Biochemist: How does a binder cover exposed aromatic and aliphatic side chains while also satisfying the many carboxylates around them? That is the problem at this site on MraZ, a transcriptional regulator from Chloroflexota.

The target sequence is: MYFFGTFEHSIDERGRLAIPARYRRAFVDGGVLRPSPDGALELYTQQSFDSEATRRLESGNGNRERSSRRTRRSFLHDAYSVELDKQGRILIPQILRENGSLENRCTLVGCGDYVEIWDPNLWENELTSIPQDE

The starting nanobody, numbered sequentially rather than by an antibody scheme, is: AVQLQASGGGFVQPGGSLRLSCAASGFTSSIHGMGWFRQAPGKEREFVSYIRWPRGRTYYEDSVKGRFTISRDNSKNTVYLQMNSLRAEDTATYYCAAELRSRTTGEYTIYWGQGTQVTVSS

Structural biologist: Every structure and binding outcome here is computed, not measured. Each mutant is compared with the template, the best design so far.

Biochemist: What does G33->D do in the binder's CDR1?

Structural biologist: It is predicted to impair binding. Glycine has no steady contact, whereas aspartate lies against target F4. Elsewhere, binder R52 loses its salt bridge to target E126. A larger, polar group beside that ring may unsettle its neighbours.

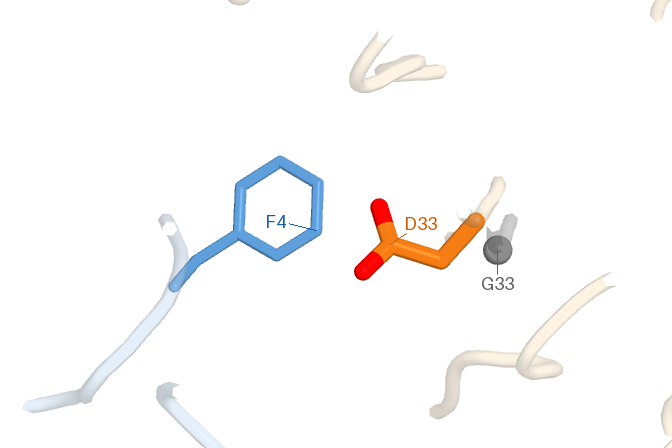
G33->D beside target F4, with the old side chain gray, the new one orange and target residues blue. The close-ups each come from a single predicted structure, whose polar contacts are dashed; the description keeps to bonds found in a majority of the models.

Biochemist: And P54->A, in CDR2?

Structural biologist: It ranks about the same. Alanine rests on target L127 as proline does, suggesting that this contact does not need the ring. The template keeps proline.

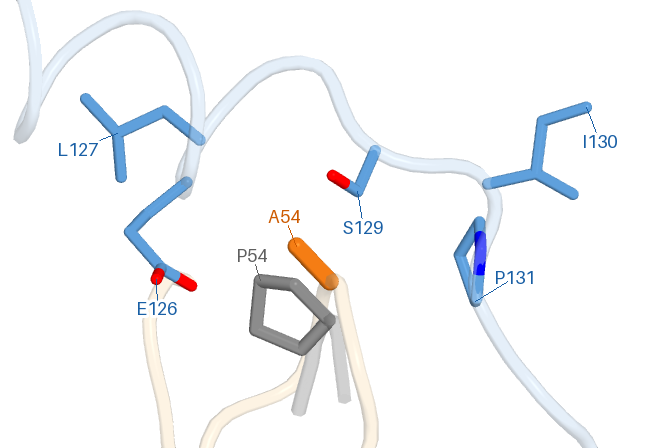
P54->A with target E126, L127, S129 and P131.

Biochemist: What about P54->I/R57->H, both in that loop?

Structural biologist: Predicted affinity is far lower. In the template, P54 touches target L127, while R57 forms salt bridges with target D38 and E116 and a hydrogen bond to Y114. The mutant cannot be placed reliably, and the pair alone cannot tell us which substitution is responsible.

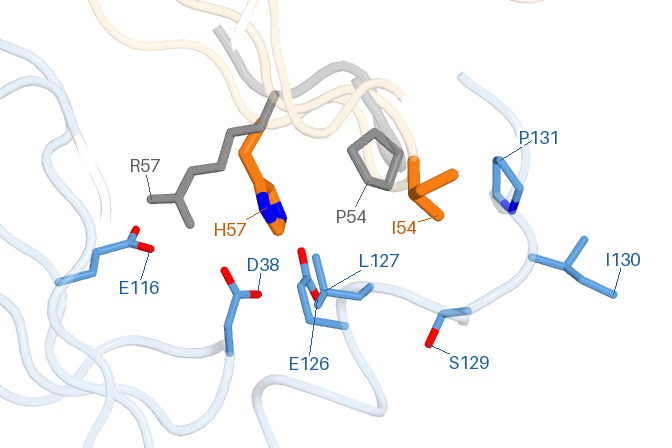
P54->I/R57->H with target D38, E116 and L127.

Biochemist: How does R57->M fare alone?

Structural biologist: It is predicted to bind far worse, with no dependable pose. Methionine is long and flexible but uncharged, so the likely cost is the pairing with target D38 and E116.

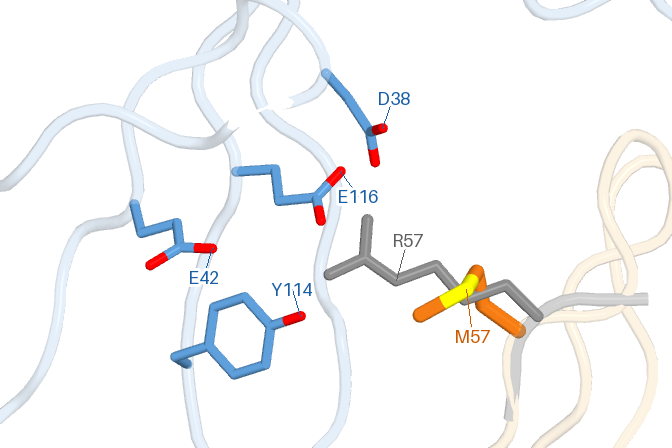
R57->M with target D38, E42, Y114 and E116.

Biochemist: What happens with R55->K in the binder's CDR2?

Structural biologist: The modelled interface improves, and this becomes the template. Lysine retains arginine's salt bridge to target E126 and its contact with S129, but leaves P131. A few contacts elsewhere also disappear, so the contacts do not explain the gain.

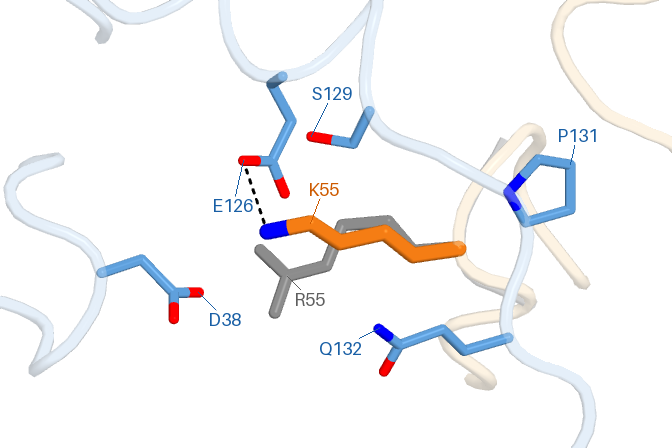
Binder R55->K with target E126, S129 and P131.

Biochemist: And Y108->S, in CDR3?

Structural biologist: That ranks far lower. Tyrosine lies against target T6 and hydrogen-bonds to W123. Serine bonds to the T6 backbone instead, which apparently cannot replace the large ring's packing and reach.

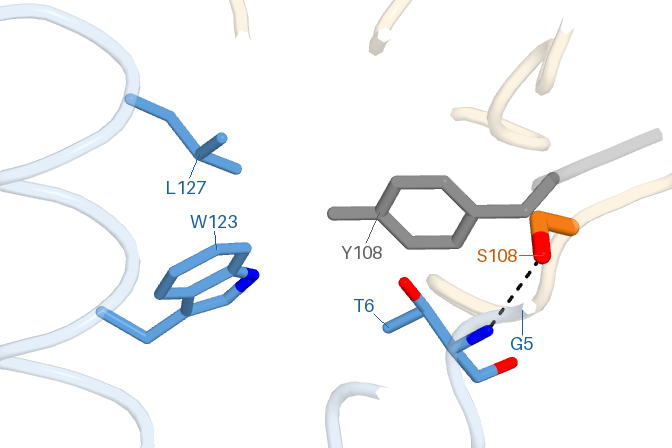
Y108->S with target G5, T6, W123 and L127.

Biochemist: What does R57->F give?

Structural biologist: Much lower predicted affinity, and no trustworthy placement. An aromatic ring supplies bulk but cannot form arginine's salt bridges to target D38 and E116, again pointing to charge.

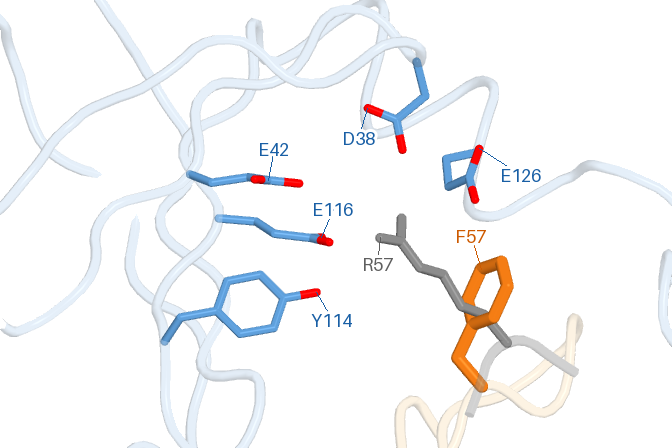
R57->F with target D38, Y114 and E116.

Biochemist: How about Y108->T?

Structural biologist: It is predicted to impair binding severely. The complex is too uncertain to describe, but threonine is presumably too short to span target T6 and W123 as tyrosine does.

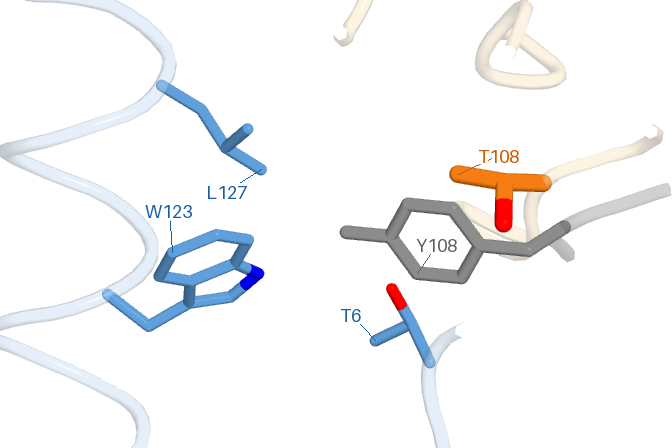
Y108->T with target T6, W123 and L127.

Biochemist: What comes of G33->Q?

Structural biologist: The mutant ranks lower. Glutamine reaches target F4, where glycine has no steady contact, but binder Y59 loses its hydrogen bond to target E116, and binder K65 its salt bridge to target E52. As with aspartate, filling this space may shift other contacts.

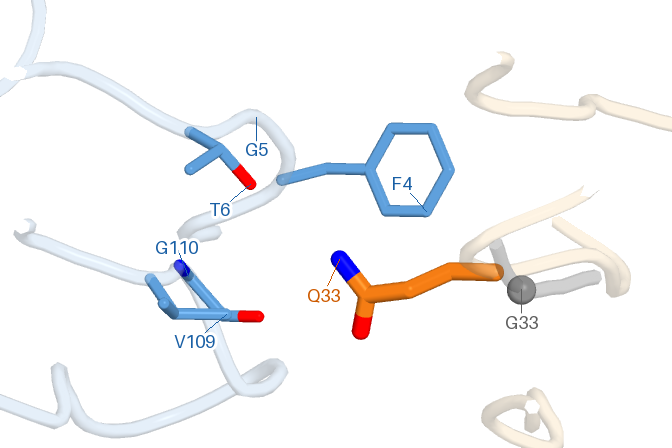
G33->Q with target F4, G5, V109 and G110.

Biochemist: And K55->L/Y108->S together?

Structural biologist: Predicted binding is far worse, and no convincing pose emerges. The side chains that bond to target E126 and W123 are both gone. Since Y108->S alone already ranks far lower, leucine's own effect is unknown.

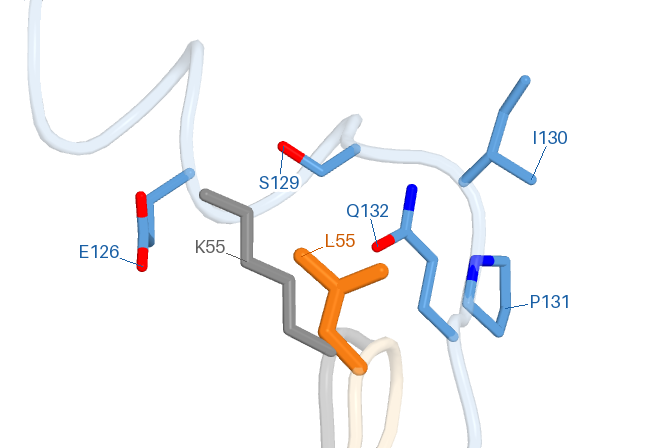
K55->L, with the mutant laid onto the template's pose, near target E126, S129 and P131.

Biochemist: What about M34->A in CDR1?

Structural biologist: Predicted affinity is higher, so the template now carries A34 along with K55. Neither methionine nor alanine steadily touches the target. Binder Y50 gains contact with target C111, and binder E99 with target T6, although binder K65 loses its salt bridge. The effect is probably indirect, perhaps through how the loops settle.

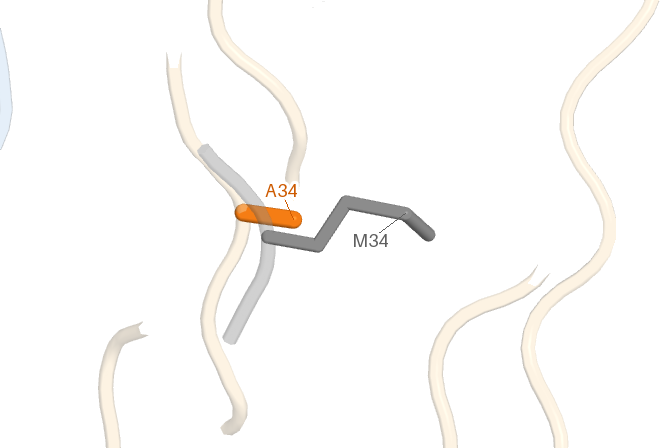
M34->A, with no target residue near enough to draw.

Biochemist: How does Y108->E do?

Structural biologist: The modelled interface deteriorates sharply. Glutamate still touches target T6 but lacks the hydrogen bond to W123. Like serine and threonine, it seems a poor substitute for the phenol ring, and it brings negative charge near target E8.

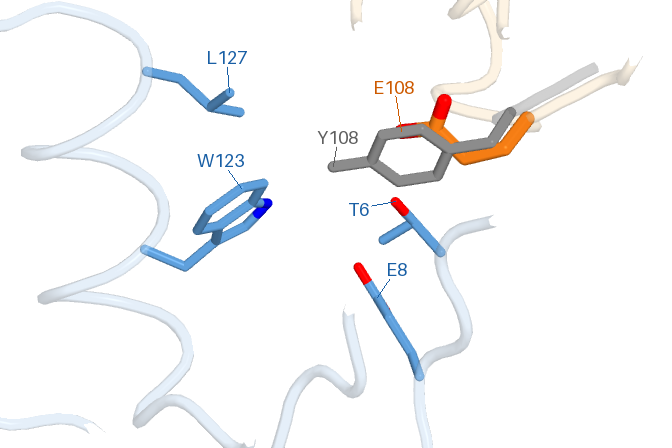
Y108->E with target T6, E8 and W123.

Biochemist: What of H32->F/A97->V, in CDR1 and CDR3?

Structural biologist: The pair ranks far lower. Phenylalanine extends histidine's contact with target W123 to V109 and L127, and valine stays on target F4 like alanine. However, binder framework residues E44, R45 and F47 lose contact with target R25, Y2 and D113, respectively. Added bulk may displace the framework, though either substitution could be responsible.

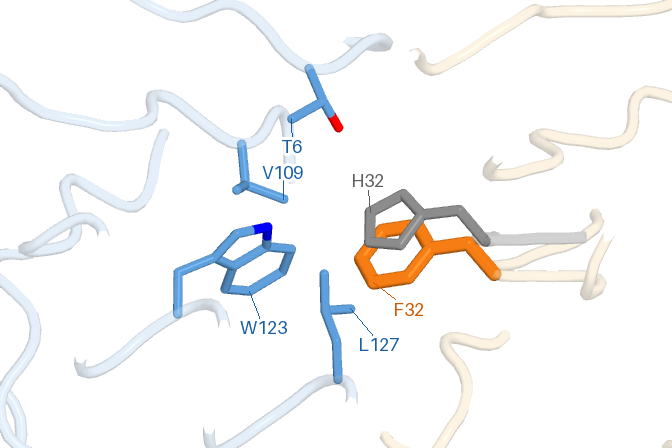
H32->F with target T6, V109, W123 and L127.

Biochemist: And Y50->K, in CDR2?

Structural biologist: It is predicted to bind much worse. Tyrosine sits against target F4 and C111. Lysine still touches F4 and bonds to the backbones of F4 and G110, but leaves C111, while binder F37 and R45 come away from target Y2. This largely nonpolar spot probably suits a ring better than a charge.

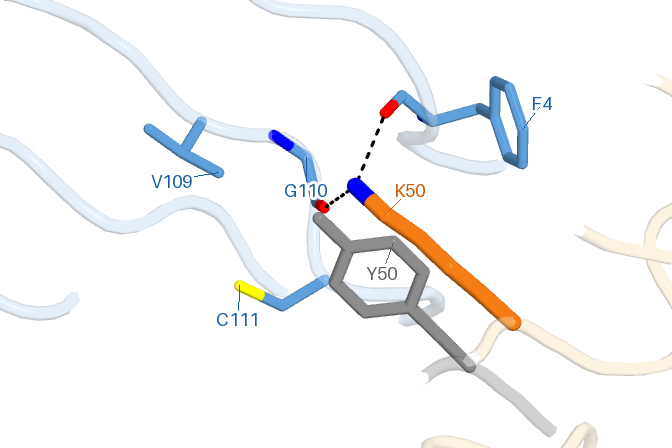
Y50->K with target F4, G110 and C111.

Biochemist: What does P54->G change?

Structural biologist: Predicted affinity is essentially unchanged, so proline stays. In this template it rests on target L127, S129 and P131, which glycine only grazes. Binder R52 regains its salt bridge to target E126, possibly compensating.

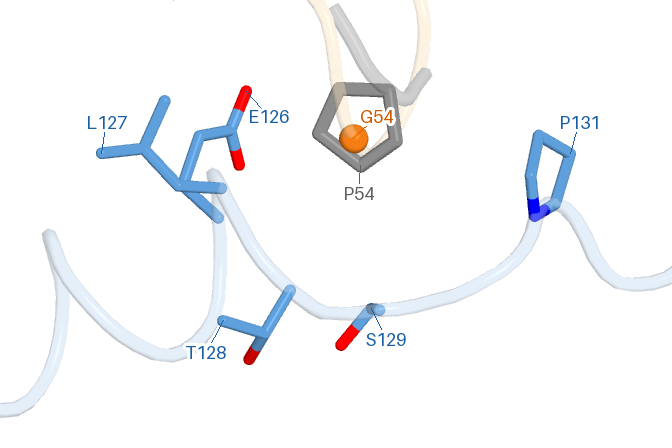
P54->G with target E126, L127, S129 and P131.

Biochemist: How about A97->I?

Structural biologist: The modelled interface deteriorates greatly. Isoleucine touches target F4 as alanine does, but the same framework contacts vanish as with H32->F/A97->V. That suggests a branched side chain here pushes the surfaces apart.

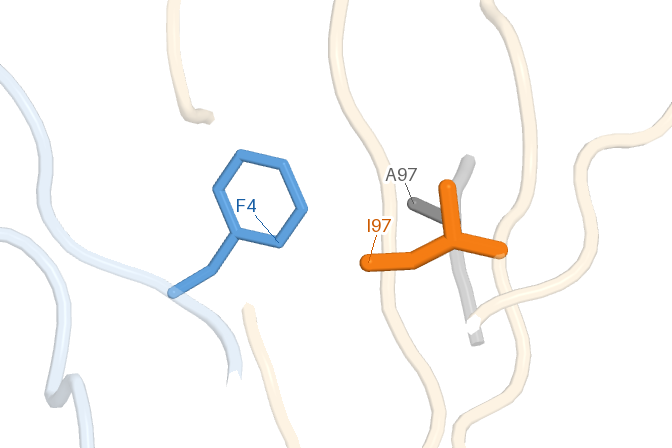
A97->I beside target F4.

Biochemist: And G33->D/Y59->R, in CDR1 and CDR2?

Structural biologist: Together they are predicted to improve binding, and both enter the template. Tyrosine touches target C111 and Y114 and hydrogen-bonds to E116; arginine stays against Y114 and forms salt bridges with target E52 and D113. Aspartate settles on target F4, which glycine only brushes. Because G33->D alone ranks lower in the starting design, arginine plausibly drives the gain, but no mutant isolates it.

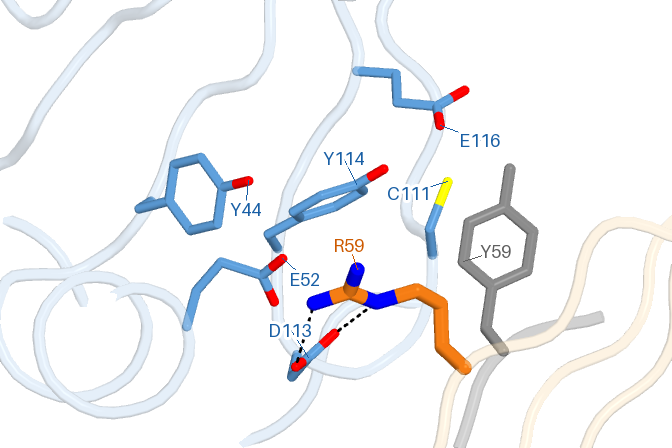
Y59->R with target E52, C111, D113, Y114 and E116.

Biochemist: Which design is best overall?

Structural biologist: The one carrying G33->D/M34->A/R55->K/Y59->R. It ranks far higher than the start, and its interface is predicted with confidence.

Its sequence is: AVQLQASGGGFVQPGGSLRLSCAASGFTSSIHDAGWFRQAPGKEREFVSYIRWPKGRTRYEDSVKGRFTISRDNSKNTVYLQMNSLRAEDTATYYCAAELRSRTTGEYTIYWGQGTQVTVSS

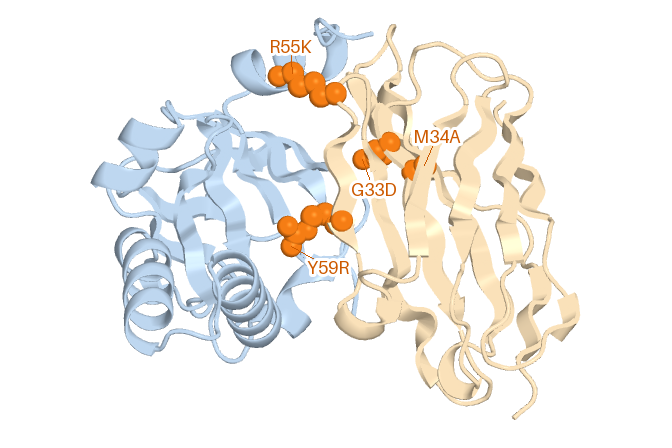
The whole final complex, with the target pale blue, the binder pale orange and side chains that differ from the start as orange spheres.

Biochemist: So what does this target want from a binder?

Structural biologist: The predictions favor positive CDR2 side chains facing the target's carboxylates. The clearest case is R57, paired with target D38 and E116. Alongside it, R52 meets target E116 and E126, K55 meets target E126, and R59 meets target E52 and D113.

They also favor aromatic packing, with binder Y108 spanning target T6 and W123, and binder Y50 on target F4 and C111. Binder F37, A97 and I110 help enclose F4. Alanine is preferred at binder positions 97 and 34, while 54 tolerates small replacements.

They disfavor removing the charge at 57, replacing tyrosine with lysine at 50 or with a small or acidic residue at 108, and adding bulk at 97. A polar side chain at 33 ranks lower on its own, and aspartate there is favored only in combination with R59.